Ranking antibody variants against YgaB

The target is YgaB from Bacillus: MPEFENLVQGQMEIMDKLLYLQAEIERCQKIEKELAALEKKAQLLSIREDISQKRKDLAQIQDLFQKQTEQVIQAYQRIEA

The starting antibody Fv, numbered sequentially along each chain, is: VH: QVQLQESGPGLVKPSETLSLTCTVSGFSYRFYSDHWVRQAPGKGLEWLGVIKLRRTIYYNTPFTSRLTISVDTSKNQFSLKLSSVTAADTAVYYCARSFIYEFGHWGQGTLVTVSS VL: EIVLTQSPDFQSVTPKEKVTITCRASQSYDYPVHWYQQKPDQSPKLLIKHTDELESGIPSRFSGSGSGTDFTLTINSLEAEDAATYYCQQSSGSYTTFGQGTKLEIK

The two are predicted to dock like this:
């Protein structure tokens, strides 16, 4: 089932990107806290913009993950039918 | 703001290796996927391959024996080598970047001509 | 493995008309399709992502729709600057393919 295997592989890669991005946001939030404590205003603005962009990316990949999960389930059901 | 720029020789002799480099500037962490796409004169777009997160590389099936994609993270560059070229490999070569699947950023393209 | 077949290959159209370009996928999964515009001697430009989401900076006369194996790019009121070649694209797993292209000319 090369078609199904490609679908599952794609879903696993989306999950890996999702988890990677969540970890990156957490890392950036720790840096934000340190920059705020050190009163580094220019760097603080930059990291906040980075976090904002990563949150937008996270929302997109979460939506894609949900849609592709439905496709994986439907594909599996077709094999079982 | 992400920018991609192709570079390399514009003329390659038959049977030799075509070699190109893409330099990525701006926002450069390796979460995104980086691709090579080509377009023969007067023809459509042809996807060649991708390097993904964690440096996993996939090639379009017809090219698996001739194509090598590599990355130099210290220089924010990734490269293409296509061996044993013929006139059929004459094309404009683009590098492009995708978030997941959609190609939101493209280089300007560079024409490579395979000729004696 | 994936084949995307666009229709038509070529269309000559009058300004202000509605234009519809179709893309049919050979695989049966409902993967999203993405659409690109390419003008002569230029790089492709992303128009529509995820089947129906308009890319930032793209005029609202462009729209996308579809599901399953059948997808459509629509230009609601064609302008002269829309003369270009249009490509659909789909990815299955880690592999990507483009449709063969649809060339639009202005009468």
């Amino acid at each position: 089932m090369p078609e199904f295997e490609n679908l599952v592989q794609g879903q696993m890669e989306i999950m890996d990107k999702l988890l990677y991005l969540q970890a990156e946001i957490e890392r950036c939030q720790k840096i934000e806290k340190e920059l705020a404590a050190l009163e580094k205003k220019a760097q603080l603005l930059s990291i906040r913009e980075d976090i904002s962009q990563k949150r937008k990316d996270l929302a997109q990949i979460q939506d894609l993950f949900q849609k592709q999960t439905e496709q994986v389930i439907q594909a599996y059901q077709r094999i079982e039918a | 703001q992400v920018q991609l720029q192709e570079s390399g020789p514009g003329l390659v002799k038959p049977s030799e290796t075509l070699s190109l480099t893409c330099t990525v500037s701006g926002f450069s962490y390796r979460f995104y996927s980086d691709h090579w796409v080509r377009q023969a004169p007067g023809k459509g777009l042809e996807w060649l391959g991708v390097i993904k997160l964690r440096r996993t590389i996939y090639y379009n099936t017809p090219f698996t024996s001739r194509l090598t994609i590599s990355v130099d993270t210290s220089k924010n560059q990734f490269s293409l080598k296509l061996s044993s070229v013929t006139a059929a490999d004459t094309a404009v070569y683009y590098c492009a970047r995708s978030f997941i699947y959609e190609f939101g950023h493209w280089g300007q393209g560079t024409l490579v001509t395979v000729s004696s | 493995e994936i084949v995307l077949t666009q229709s038509p290959d070529f269309q000559s159209v009058t300004p202000k008309e509605k234009v519809t370009i179709t893309c049919r996928a050979s695989q049966s999964y409902d993967y999203p399709v993405h659409w690109y515009q390419q003008k002569p001697d230029q790089s492709p430009k992303l128009l529509i992502k995820h089947t129906d989401e308009l890319e930032s900076g793209i005029p609202s006369r462009f729209s996308g729709s579809g599901s399953g194996t059948d997808f459509t790019l629509t230009i609601n009121s064609l302008e002269a600057e829309d003369a270009a070649t249009y490509y659909c694209q789909q990815s299955s797993g880690s592999y990507t393919t483009f449709g063969q292209g649809t060339k639009l000319e202005i009468k």

Every structure and outcome here is a computed prediction, and none is a lab measurement.

Step 1 makes the edit light G93F in CDR-L3, and it scores below the starting design. The glycine only grazes target N6 and G10, while the phenylalanine rests against target Q9, G10 and E13. Heavy Y58 meanwhile loses its hydrogen bonds to Q9 and E13, so the ring may be displacing a partner better suited to these polar residues.

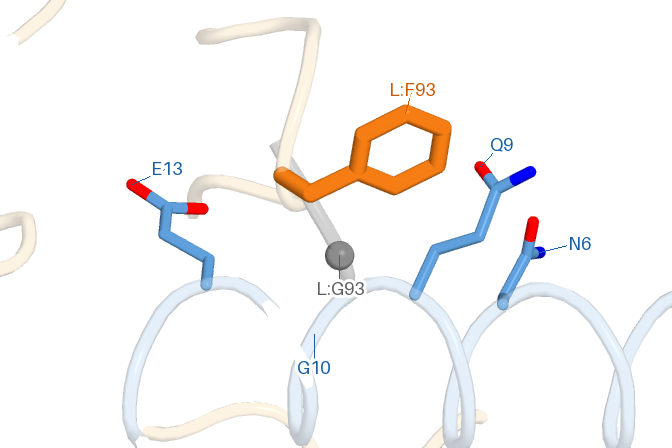
Light G93F, with the old side chain in gray, the new one in orange, and target N6, Q9, G10 and E13 in blue. Here and below, any dashes link polar atoms that lie close in one sampled model; the text counts only contacts that most of the models share.

With heavy F99E in CDR-H3, step 2 sees predicted affinity fall sharply. The phenylalanine lies against target D57, Q60 and I61, and its backbone hydrogen bonds to target K17. The variant has no reliable pose, but glutamate would remove a broad nonpolar surface and put a negative charge beside D57.

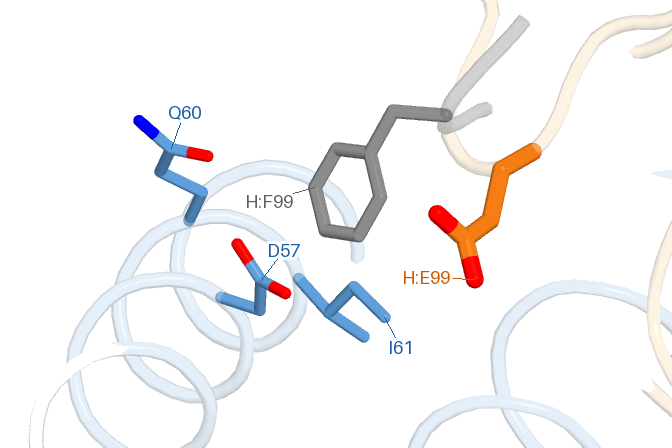
Heavy F99E with target D57, Q60 and I61.

Step 3 tries heavy Y101H in the same loop and scores about level with the start, which remains the best design so far. Tyrosine touches target I14 and L64 and hydrogen bonds to target Q68, whereas the smaller histidine holds no lasting contact. Heavy F99 picks up L64, which may offset the loss.

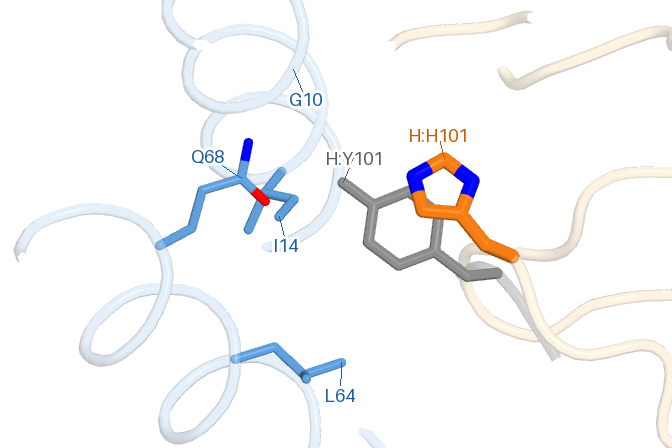
Heavy Y101H with target G10, I14, L64 and Q68.

Step 4 pairs heavy T56R in CDR-H2 with light D30V in CDR-L1. The predicted effect is positive, and both edits are carried forward. The edited sites explain little: neither residue at heavy 56 engages the target steadily, and light 30 loses its backbone hydrogen bond to target Q71. Elsewhere, heavy F27 meets target Q53 and light E53 forms a salt bridge with target K67, though it also nears the like charge of target D63. Heavy Y58 loses the same bonds as in step 1, so that loss alone need not be decisive. The gain may come from a small resettling of the interface.

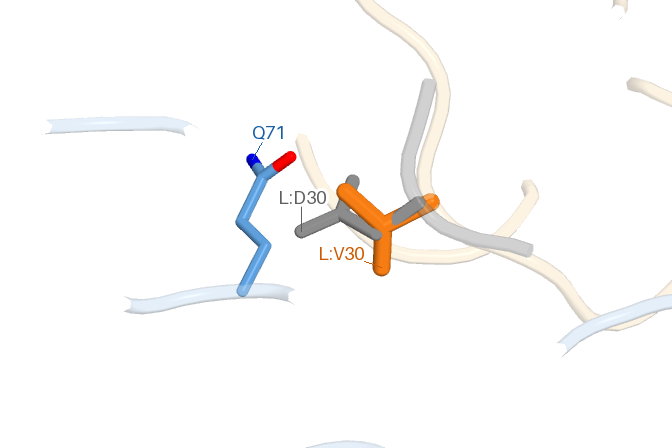
Light D30V near target Q71, with the old binder laid onto the new pose.

Light G93K, in step 5, leaves predicted affinity about where it is and is not kept. Lysine leans on target Q9, which glycine only brushes, but forms no salt bridge with nearby target E13. Light Y31 gains contact with target N6 while light Y29 slips against target E3, apparently an even trade.

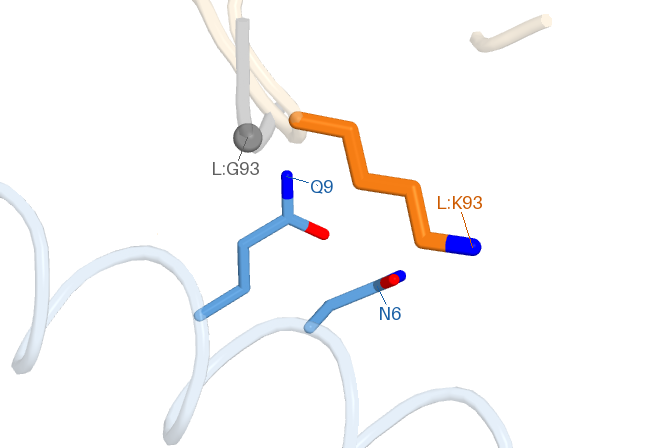
Light G93K with target N6 and Q9.

Step 6 combines light S92Y and light S94K in CDR-L3, with a neutral predicted effect. The larger tyrosine makes fuller contact with target N6, but the lysine finds no regular partner. Heavy Y58 regains its hydrogen bond to target E13 as light E53 gives up its salt bridge. Neither edit stays.

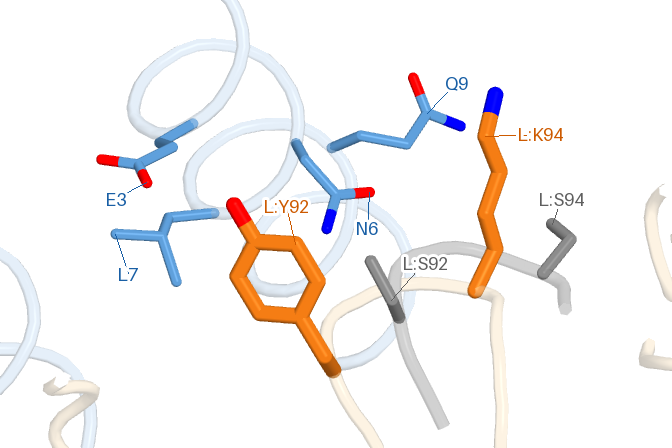
Light S92Y and S94K with target E3, N6, L7 and Q9.

In step 7, heavy Y29N in CDR-H1 and light S94G together score below the best design so far. The tyrosine lies across target L21 and K54 and hydrogen bonds to target D57, and the shorter asparagine keeps none of this. Heavy Y32, S33 and Y101 also lose hydrogen bonds. Light S94 only skims target Q9, so the missing tyrosine is the likelier cause, although the edits are not separated.

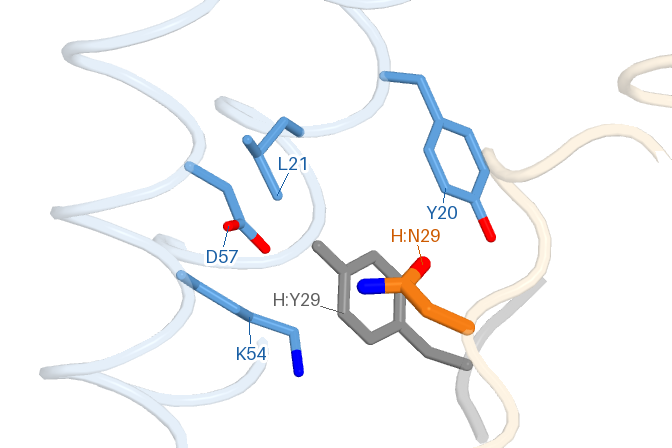
Heavy Y29N with target Y20, L21, K54 and D57.

Step 8 brings heavy I100L in CDR-H3 and light Y29V in CDR-L1. Predicted affinity hardly moves, and the pair is set aside. Leucine keeps target K17 and L64 and exchanges target I61 for I14, a plausible swap between similar hydrophobic side chains. Valine drops the tyrosine's contacts with target E3 and L7, but light V30 takes over at L7.

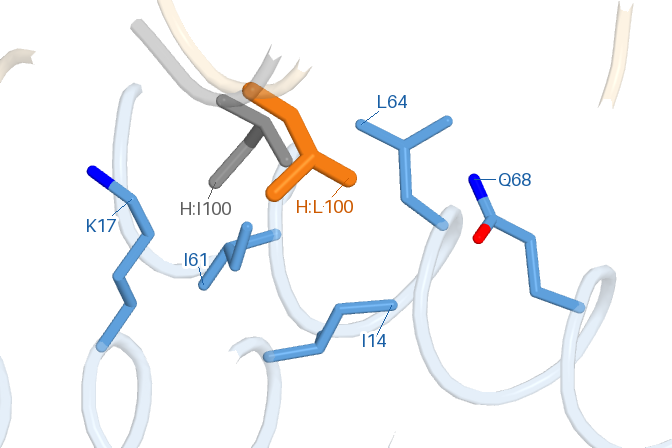
Heavy I100L with target I14, K17, I61, L64 and Q68.

For step 9, heavy Y32R in CDR-H1 with light Y29F, the predicted effect is strongly negative. Beforehand, heavy Y32 hydrogen bonds to target D57 and light Y29 to the backbone of target E3. Afterwards, the complex cannot be placed with confidence. Since step 8 tolerates losing the light chain tyrosine, suspicion falls on the arginine, whose shape may fit poorly even though its charge complements D57.

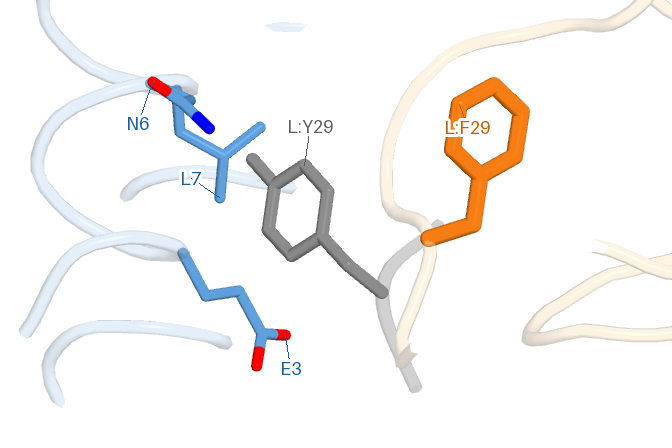
Light Y29F near target E3, N6 and L7, with the variant laid onto the earlier design's pose.

Heavy F31M in CDR-H1 is step 10, and it scores far below the best design so far. The phenylalanine nestles among target K17, Y20, L21 and I61. Methionine is also hydrophobic but yields no dependable pose, which suggests that this site needs a flat, rigid ring.

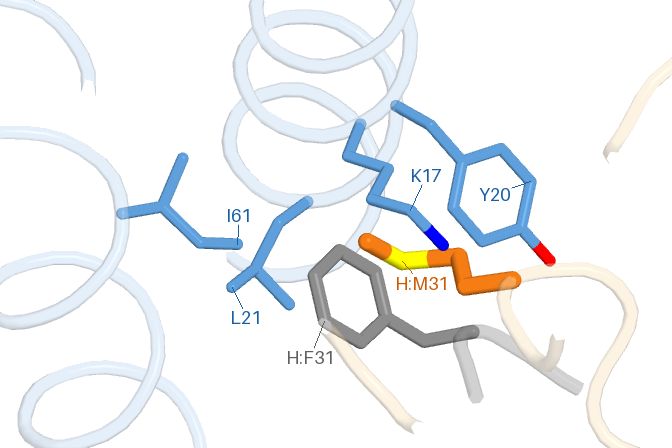
Heavy F31M with target K17, Y20, L21 and I61.

Step 11 makes heavy F99Y, and predicted affinity falls steeply. The edit adds just a hydroxyl to the ring that sits against target D57, Q60 and I61, yet the binding mode becomes uncertain. There may be no room for that polar group, or no partner for it once buried.

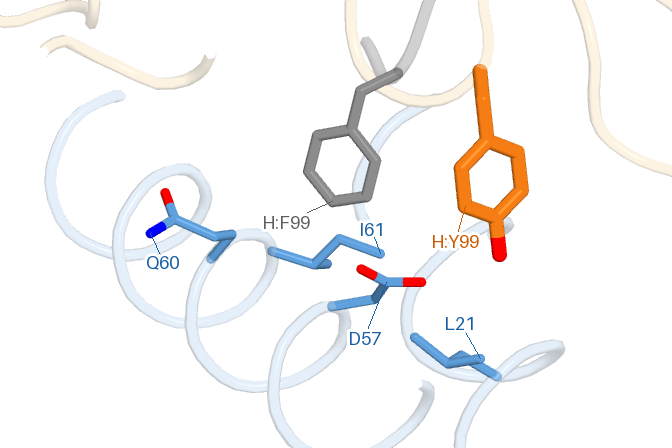
Heavy F99Y with target L21, D57, Q60 and I61.

Step 12 joins heavy I100R to light Y31L in CDR-L1, for a large negative predicted effect. The isoleucine contacts target K17, I61 and L64, while the tyrosine only just reaches target N6. No trustworthy pose remains to inspect, but a positive charge on a hydrophobic patch beside a lysine seems the more probable problem.

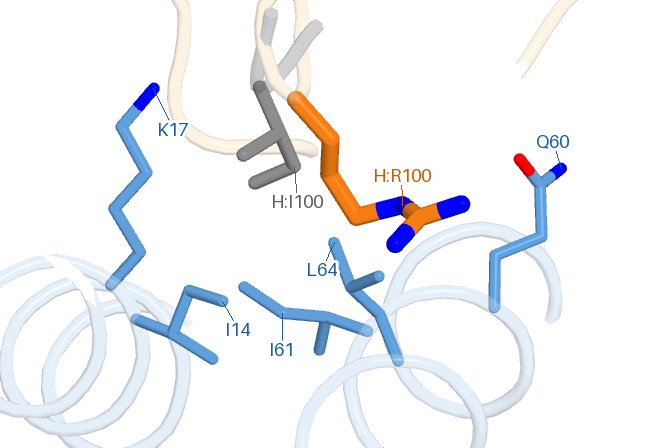
Heavy I100R near target I14, K17, I61 and L64, with the variant laid onto the earlier design's pose.

In step 13 the edit is heavy F31Y, and predicted affinity rises, making this the best design so far. The ring still meets target Y20 and L21, leaves I61, and now reaches K54 and D57. It hydrogen bonds to D57 and, through its backbone, to target K17, while heavy Y29 gains a bond to target D50. The same added hydroxyl that is so costly at heavy 99 seems to suit this site because a polar partner is within reach.

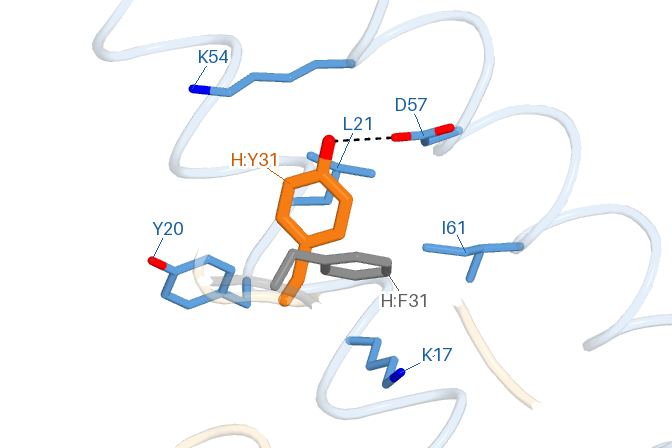
Heavy F31Y with target K17, Y20, L21, K54, D57 and I61.

Step 14, heavy L53P in CDR-H2, scores far below that design. Leucine rests on target K17 and Y20, but proline makes only glancing contact with target E13 and K17, and the antibody docks differently. Proline has less reach and restricts the backbone, and either could unsettle the loop.

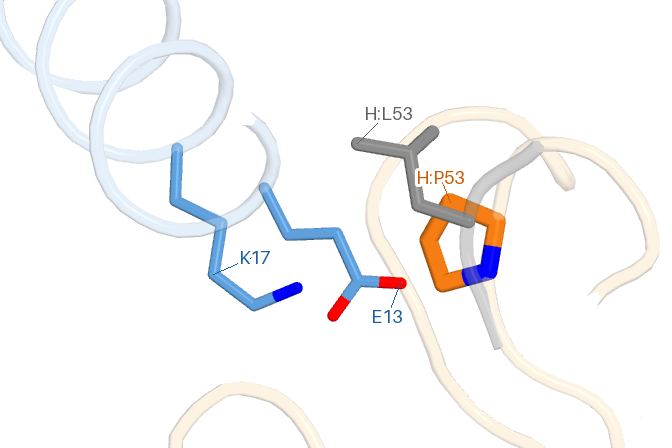
Heavy L53P near target E13 and K17, with the old binder laid onto the new pose.

Step 15 tries heavy L53G with light G93R, and the predicted effect is negative. Glycine gives up the leucine's contacts, and the pose changes again. In the new arrangement, the arginine forms salt bridges with target E49 and D50 and a hydrogen bond to the backbone of target S46. These attractive contacts apparently do not repay the loss of the earlier fit.

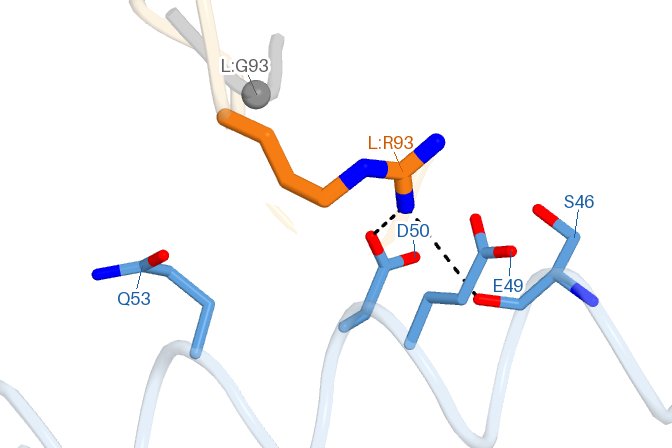
Light G93R near target S46, E49, D50 and Q53, with the old binder laid onto the new pose.

Heavy S33D in CDR-H1 and light Y29V make up step 16, which scores above the best design so far, so both are kept. Serine scarcely reaches target K17, whereas aspartate forms a salt bridge with it. Light 29 has no persistent contact before or after, although its neighbors light V30 and Y31 gain contacts with target V72 and L7. Heavy I100 and Y101 loosen somewhat. The salt bridge is the most direct explanation, but this step cannot apportion the credit.

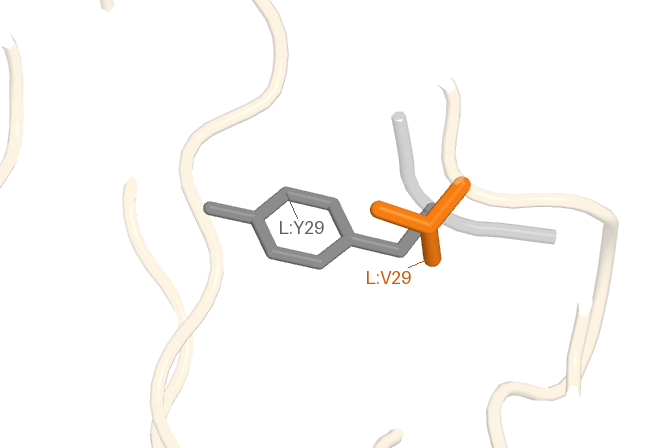
Light Y29V, with no target residue close enough to be drawn.

Step 17 returns to light G93F, and this time predicted affinity is essentially unchanged, so glycine stays. The ring covers target N6, Q9, G10 and E13, while heavy Y58 and light S94 lose contacts with E13. As in step 1, new packing appears to displace existing interactions, with a net cost that depends on the rest of the design.

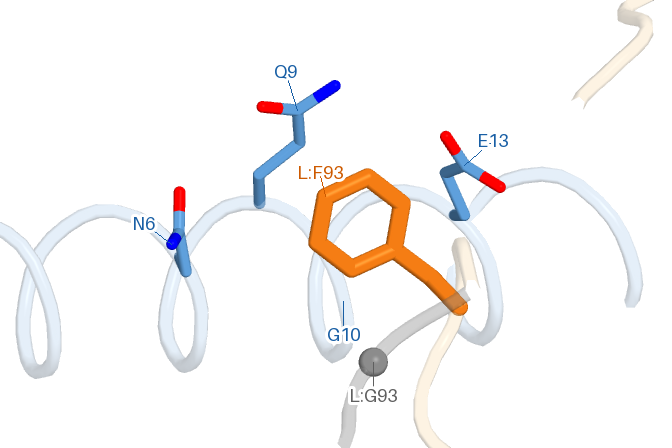
Light G93F with target N6, Q9, G10 and E13.

The best design overall comes from step 16 and scores far above the start. It carries heavy F31Y, S33D and T56R with light Y29V and D30V: VH: QVQLQESGPGLVKPSETLSLTCTVSGFSYRYYDDHWVRQAPGKGLEWLGVIKLRRRIYYNTPFTSRLTISVDTSKNQFSLKLSSVTAADTAVYYCARSFIYEFGHWGQGTLVTVSS VL: EIVLTQSPDFQSVTPKEKVTITCRASQSVVYPVHWYQQKPDQSPKLLIKHTDELESGIPSRFSGSGSGTDFTLTINSLEAEDAATYYCQQSSGSYTTFGQGTKLEIK

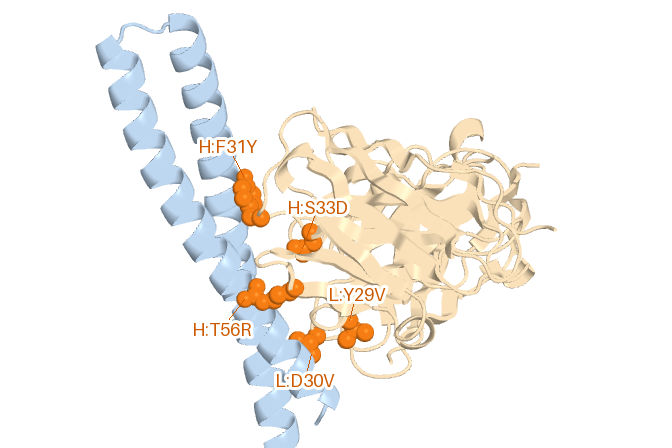
The final complex, with the target in pale blue, the binder in pale orange, and side chains that differ from the start as orange spheres.

On this helical face of YgaB, the predictions favor an interface led by the heavy chain's aromatic residues. Heavy 31 does best as a tyrosine that lies against target Y20 and L21 and hydrogen bonds to D57, while heavy 99 does best as an unadorned phenylalanine against target I61. Tyrosines at heavy 29 and 32 and isoleucine or leucine at heavy 100 also look worth keeping, though that evidence comes from paired edits. Leucine at heavy 53 appears to steady the pose against target K17 and Y20.

Around that core, the favored design matches the target's charges, with heavy D33 facing K17, heavy K52 facing E13, and heavy R54 and R56 facing D16. The light chain seems more forgiving: its V30 and Y31 cover the area around target L7, and extra bulk at light 93 brings no predicted gain. The predictions argue against charge or added polarity at heavy 99, against losing the ring at heavy 31 or the leucine at heavy 53, and probably against arginine at heavy 32 or 100.